# Editing a nanobody against an acidic patch on thioredoxin

A surface that mixes carboxylates with exposed aliphatic side chains poses an awkward problem: a binder must cover the greasy parts without stripping water from charges it cannot pair. This site on Sandaracinus amylolyticus thioredoxin is such a surface. Every structure and binding verdict here came from computation, with nothing measured experimentally.

Target: MTKHLISVDDLGFDVDVLGSELPVLVEATSRWCGPCRAQHVILERIAAQLAGRVRVVLLDIEQAPVTTVRLGIRGTPTIMLFAGGREIARQTGLTPETIVRRMIEPALAA

Starting nanobody: QVQLQESGGGLVQAGGSLRLSCAASGRHFPSVSFGWFRQAPGKEREFVAAVRGAGPRGYNADSVKGRFTISRDNAKNTVSLQMNSLKPEDTAVYYCAARVGFKSYEERKFYWGQGTQVTVSS

Predicted structure:
């Protein structure tokens, strides 16, 4: 159970990600994605440490086909950072915590 | 297991208004989140508006902000889309979508309606 991660789908993406006042870190995930388990652990730590400063969400590509096409997601995990209603960074594949934190830092400074 | 029925599409002149409606039939426990999407010829289906769970607040895509208003009737599990100041670029098939929150994995499904054509003439 992920305490700090929420799931978004095609109905929630614009509301919870693009409409968020906080920067939003999105993991595109799938239940058939082995590396995604490791990515979830990393993202839970980040979500806990940055609660109130960054929102972290999971996008299940099986449950969000419209958004998957819209964002051009080609594989899982894919880590995307949104701020001000726009995607500002992306990493494809299992992404180490240090790199995820580096992705986020510009949005925290702004 | 959940069926969505759209109504209200049609032909309208630019600058005009149209109201779409969508009803969910079937099992509706717990609360339903509703949304509207659209797909123009040769384009990908895109988000238009949504209202989550039991909350009263709707959210709109930037392309329709100020012109479209989503509203819901929680007692009837219906959602409407009021479309004002219509433009030719709003021409598309409009789809109602629902996420029904059941407790089991197999019951948490995202459902689409059949779509209703909206055509805005210049």
């Amino acid at each position: 159970m992920t305490k700090h991660l929420i799931s978004v789908d095609d109905l929630g993406f614009d509301v919870d990600v693009l409409g968020s006042e906080l920067p939003v870190l999105v993991e595109a995930t799938s239940r058939w994605c082995g590396p995604c388990r490791a990515q979830h652990v990393i993202l839970e730590r980040i979500a806990a440490q940055l609660a109130g400063r960054v929102r972290v969400v999971l996008l299940d590509i099986e449950q969000a086909p419209v958004t998957t096409v819209r964002l051009g997601i080609r594989g899982t995990p894919t880590i995307m950072l949104f701020a001000g209603g726009r995607e500002i960074a992306r990493q494809t594949g299992l992404t180490p915590e240090t790199i995820v934190r580096r992705m986020i830092e510009p949005a925290l400074a702004a | 297991q959940v069926q969505l029925q759209e109504s209200g599409g049609g032909l309208v002149q630019a600058g005009g208004s149209l109201r779409l409606s969508c009803a969910a039939s079937g099992r509706h426990f717990p609360s339903v989140s509703f949304g509207w999407f659209r797909q123009a010829p040769g384009k990908e289906r895109e988000f238009v508006a949504a209202v989550r769970g039991a909350g009263p607040r709707g959210y709109n895509a930037d392309s329709v902000k100020g012109r479209f208003t989503i509203s819901r009737d929680n007692a009837k599990n219906t959602v409407s889309l009021q479309m004002n100041s219509l433009k030719p670029e709003d021409t598309a098939v409009y789809y109602c979508a629902a996420r029904v929150g059941f407790k089991s994995y197999e019951e948490r499904k995202f459902y689409w309606g059949q779509g209703t054509q909206v055509t805005v003439s210049s």

Numbering is sequential along each chain. The target presented D9, D10 and L11 on a loop, with D14, V15, D16, V66 and V69 in helices. The nanobody met them with its CDR loops and framework. A script chose the edits, each time modifying the best design so far, the parent sequence.

## R52Q and Y59K

This CDR2 pair gave a predicted loss. Both original residues lay against target V15, and R52 formed a salt bridge with target D16. Glutamine lacks the charge and lysine the ring, either of which could have mattered. The variant could not be placed reliably.

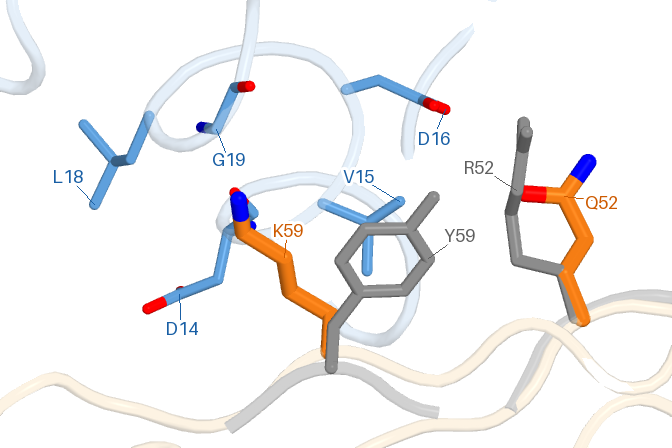
R52Q and Y59K overlaid on the parent pose near target V15 and D16, with old side chains gray, new ones orange and target residues blue. Only one of the repeated predictions is pictured each time, with dashes for its possible hydrogen bonds; the text follows the consensus of the predictions, so the two can differ.

## F34W and R99D

The calculation disfavored these edits. F34 in CDR1 only grazed target L11, whereas R99 in CDR3 was salt-bridged to target D9. No dependable pose emerged, but an aspartate facing D9 would probably turn attraction into repulsion.

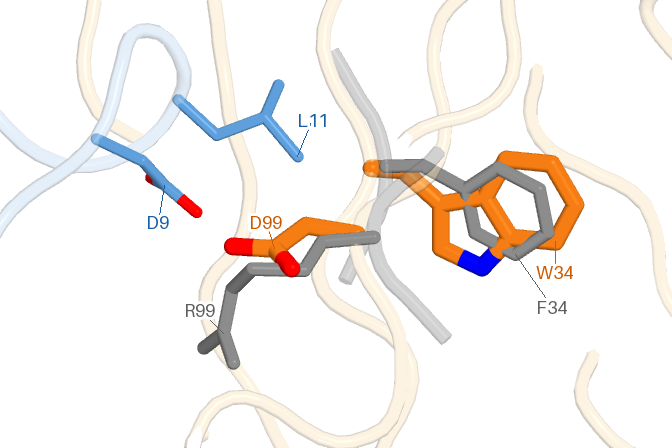
F34W and R99D overlaid on the parent pose near target D9 and L11.

## F34G and G35D

The result was a poorer predicted binder. Both CDR1 positions had skimmed target L11, and their new contacts were uncertain. Removing a ring may have loosened the nanobody's fold, while aspartate would suit a leucine neighbor badly.

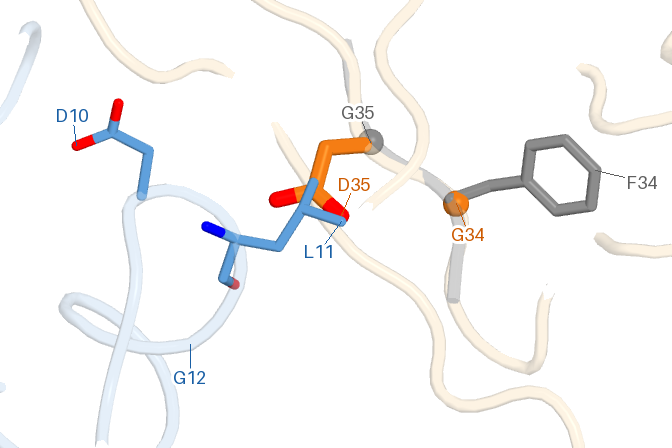
F34G and G35D overlaid on the parent pose near target D10, L11 and G12.

## V32N, F34M, R99L and F110L

Together these were predicted to destabilize the complex. In CDR1, V32 had no lasting contact and F34 very little; in CDR3, F110 covered target D9, D10 and L11. Leucine at 99 could not keep the D9 salt bridge, although four edits and an unresolved pose left the cause open.

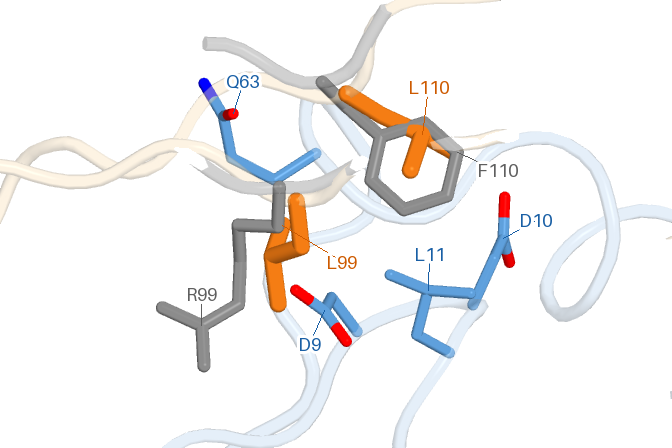
R99L and F110L overlaid on the parent pose near target D9, D10, L11 and Q63.

## A97M, R99L, Y105Q and F110L

A predicted loss followed these CDR3 edits. A97 had sat at the edge of target L11, and Y105 against target R31. The variant, which found no convincing placement, gave up two aromatic rings along with the charge facing target D9.

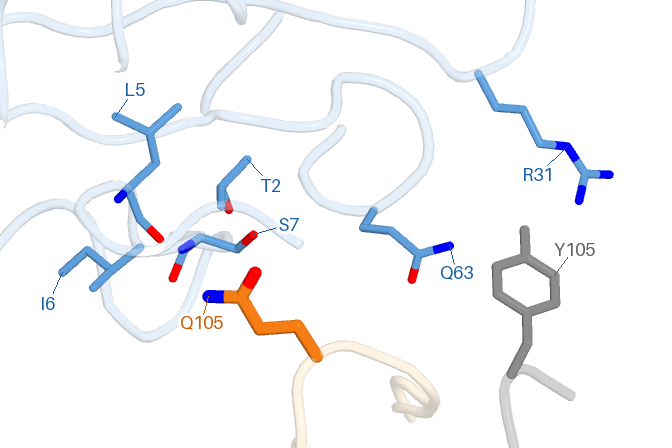
Y105Q overlaid on the parent pose near target R31 and Q63.

## R52Y and R108Q

This pair was disfavored by the calculation, and its pose was uncertain. R108 in CDR3 had only brushed target Q63, so the likelier cost was at 52, where tyrosine could not reproduce the salt bridge to target D16.

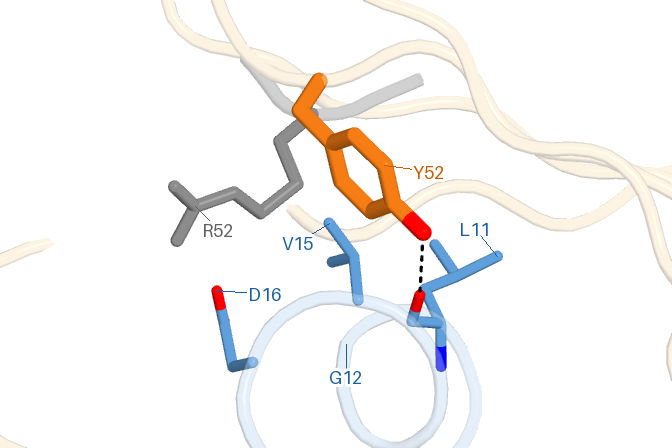
R52Y beside target L11, G12, V15 and D16.

## Y59T, A98L, R99A and F110K

The variant was a poorer predicted binder, with no trustworthy pose. It shortened the side chain on target V15, enlarged CDR3's A98 near target L11, removed the partner of target D9 and put a charge where F110 had covered L11. Any of these could have contributed.

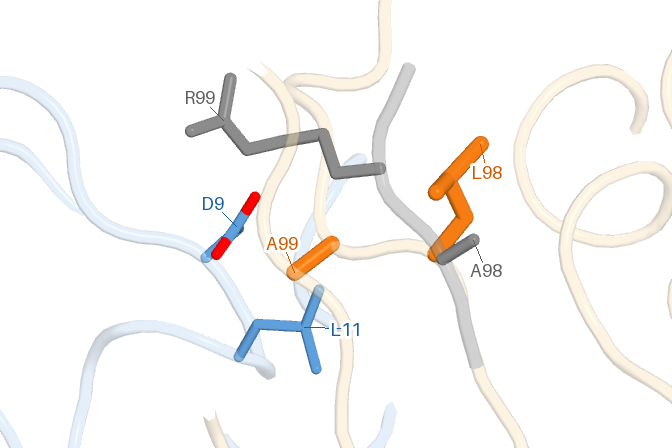
A98L and R99A overlaid on the parent pose near target D9 and L11.

## G35I and R99G

These edits were predicted to destabilize the complex. Isoleucine added bulk where G35 had just reached target L11, and glycine left nothing to pair with target D9. Without a settled pose, crowding and lost charge could not be told apart.

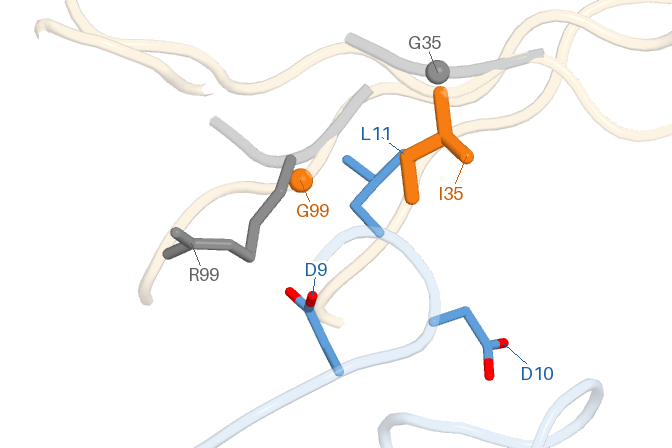
G35I and R99G overlaid on the parent pose near target D9, D10 and L11.

## F34M and R52H

The calculation returned a predicted loss. F34 had contributed little direct contact, but histidine, shorter than arginine and mostly neutral, was probably a weak partner for target D16. The new contacts could not be established.

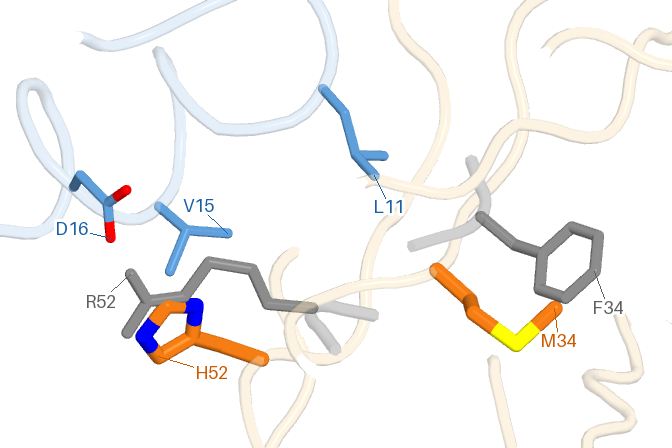
F34M and R52H near target L11, V15 and D16.

## F34M and F110L

This step produced a large predicted gain and became the parent sequence. M34 still only grazed target L11. L110 kept the contacts with target D10 and L11 but left D9, and the backbone of binder Y105 gained a hydrogen bond to target Q63.

Leucine may have fitted beside the acidic loop better than a broad ring, though neither edit was isolated. Both had appeared earlier alongside V32N and R99L, which implicates one or both of those companions in that loss.

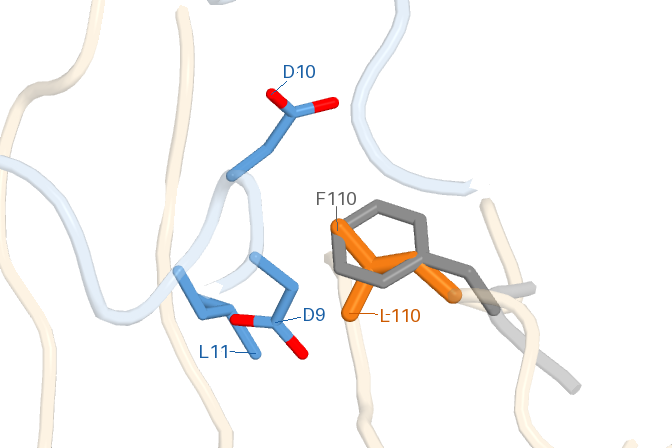
F110L beside target D9, D10 and L11.

## S33I and R57K

The pair was disfavored relative to the new parent sequence. In CDR1, I33 settled against target L11 and V15, where serine had only skimmed L11, and binder Y59 reached target L18 and G19. CDR2 position 57 made no steady contact either way. However, binder Y105 lost its contacts with target R31 and D60, including a hydrogen bond to D60, which may have offset the added packing.

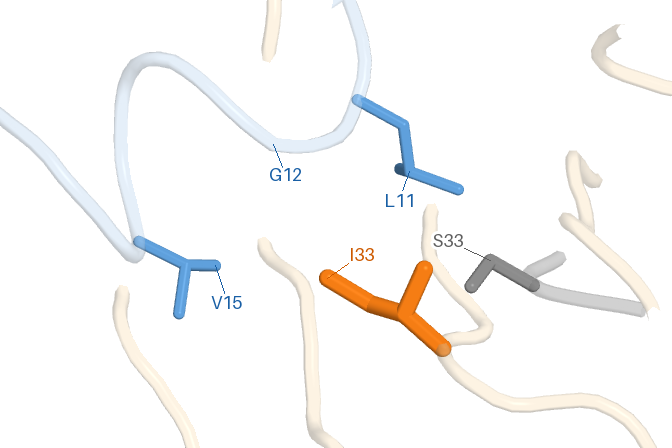
S33I beside target L11, G12 and V15.

## V32D, S33I, R52K and V100I

These four made a better predicted binder and were carried forward. I33 rested against target L11, K52 preserved the salt bridge to target D16, and binder Y59 reached target G19. Positions 32 and 100, in CDR1 and CDR3, stayed without steady contacts.

Binder Y105 lost the same contacts as in the previous step, so that loss alone could not explain the earlier result. Nonpolar cover with a retained charge makes chemical sense, but no single edit could be credited.

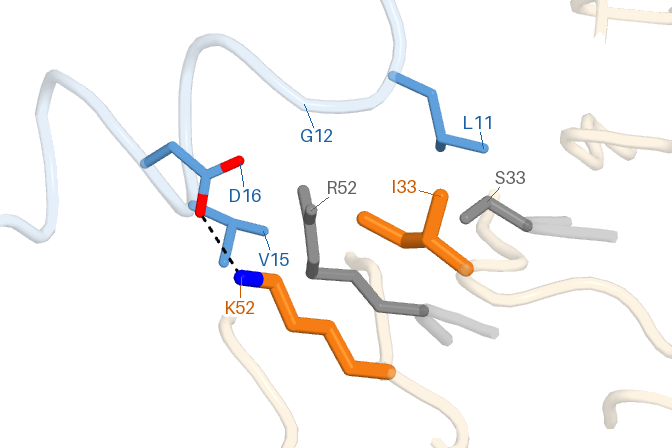
S33I and R52K near target L11, G12, V15 and D16.

## I33K, M34R, R57E and A97G

A large predicted loss resulted. K33 traded packing against target L11 for a salt bridge to target D16, while binder K52 lost its own bridge to D16. G97 kept only a trace of alanine's contact with L11, R34 remained marginal and E57 made no steady contact. Binder R99 gained packing against target D9, but L110 left target D10. The design apparently sacrificed nonpolar cover merely to relocate an ion pair.

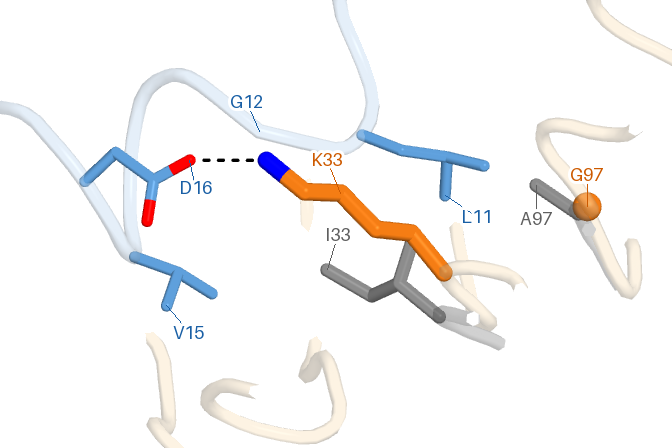
I33K and A97G near target L11, G12, V15 and D16.

## M34L, A50D, A97Y and R99M

The calculation strongly disfavored this set and gave no reliable pose. Beyond the conservative edit at 34, it put a carboxylate at CDR2 position 50, near target L11 and V15, and a large ring where A97 met L11. Methionine also removed the charge paired with target D9.

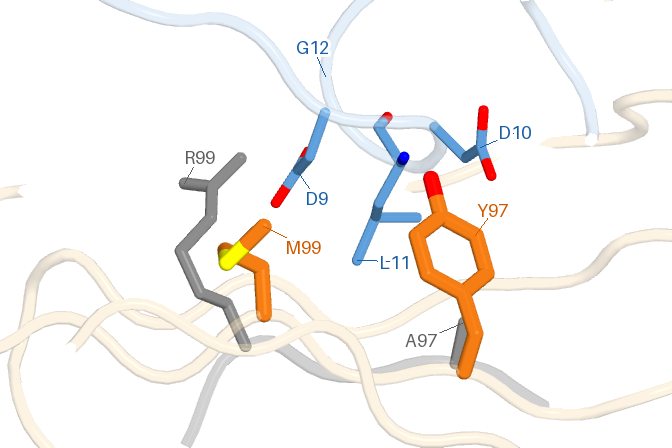
A97Y and R99M overlaid on the parent pose near target D9, D10, L11 and G12.

## G35H, A50R, A97E and L110I

This was a much poorer predicted binder. Three small residues around target L11 became larger and polar or charged, while the leucine covering target D10 and L11 became β-branched. Crowding and buried charge were plausible causes, though the pose was undetermined.

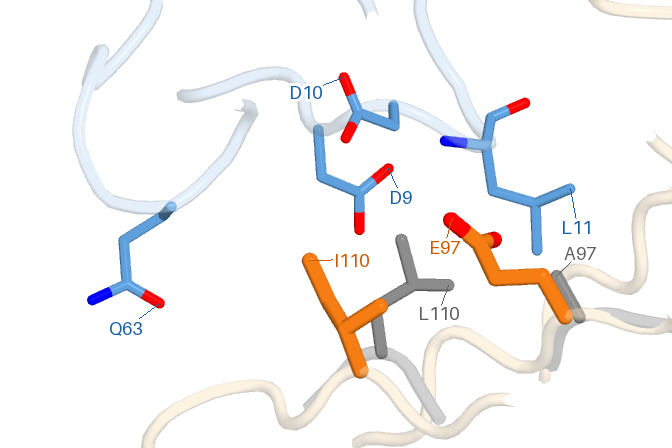
A97E and L110I overlaid on the parent pose near target D9, D10, L11 and Q63.

## S31I, I33V, K52R and R99L

These edits were predicted to destabilize the complex greatly, leaving no clear pose. S31 in CDR1 had no steady contact, valine shortened the side chain on target L11, and arginine had previously paired with target D16. Losing the salt bridge from 99 to target D9 was the chief suspect.

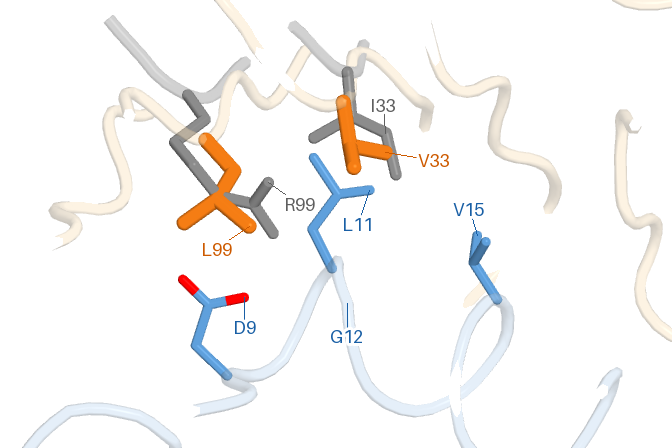
I33V and R99L overlaid on the parent pose near target D9, L11, G12 and V15.

## K52R and Y59L

The outcome was a large predicted loss. R52 maintained the salt bridge to target D16, and L59 still contacted target D14 and V15 but fell short of G19. Tyrosine's reach may have mattered, or lysine may have suited this parent sequence better; the modest contact change did not explain so large a drop.

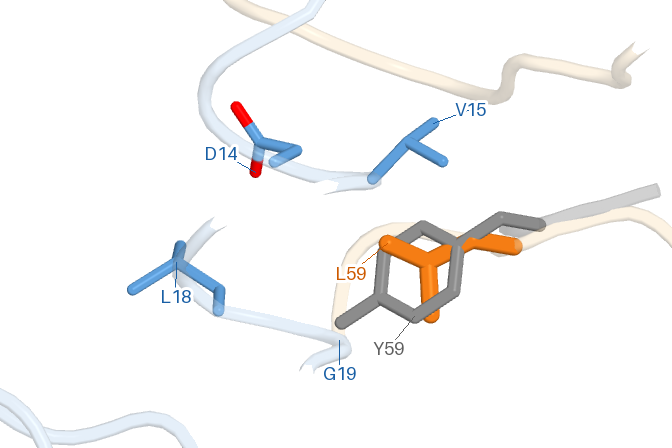
Y59L beside target D14, V15, L18 and G19.

## What this target wants from a binder

The best design carried V32D, S33I, F34M, R52K, V100I and F110L. It was a far better predicted binder than the starting nanobody, with a moderately confident modelled interface.

Final nanobody: QVQLQESGGGLVQAGGSLRLSCAASGRHFPSDIMGWFRQAPGKEREFVAAVKGAGPRGYNADSVKGRFTISRDNAKNTVSLQMNSLKPEDTAVYYCAARIGFKSYEERKLYWGQGTQVTVSS

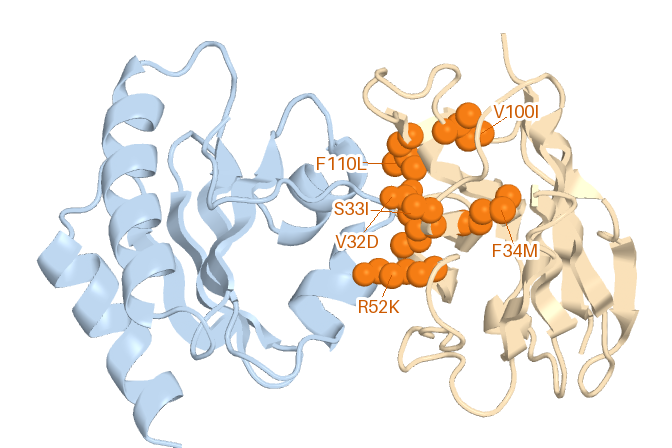
The final complex, with the target pale blue, the binder pale orange and side chains that differ from the start as orange spheres.

The predictions favor nonpolar cover for target L11, supplied by binder I33, F37, A97 and L110, with positive charges alongside: R99 for target D9 and lysine or arginine at 52 for target D16. They also favor keeping Y59 across target D14, V15 and G19. In the framework, F37 and R45 met target V66, E44 met V69 and F47 met D14, although none of these was varied.

The calculations argue against removing either positive charge, replacing Y59, or putting bulk or charge at binder positions 35, 50 and 97 around target L11. Because edits always came in groups, these preferences remain inferences about modelled binding.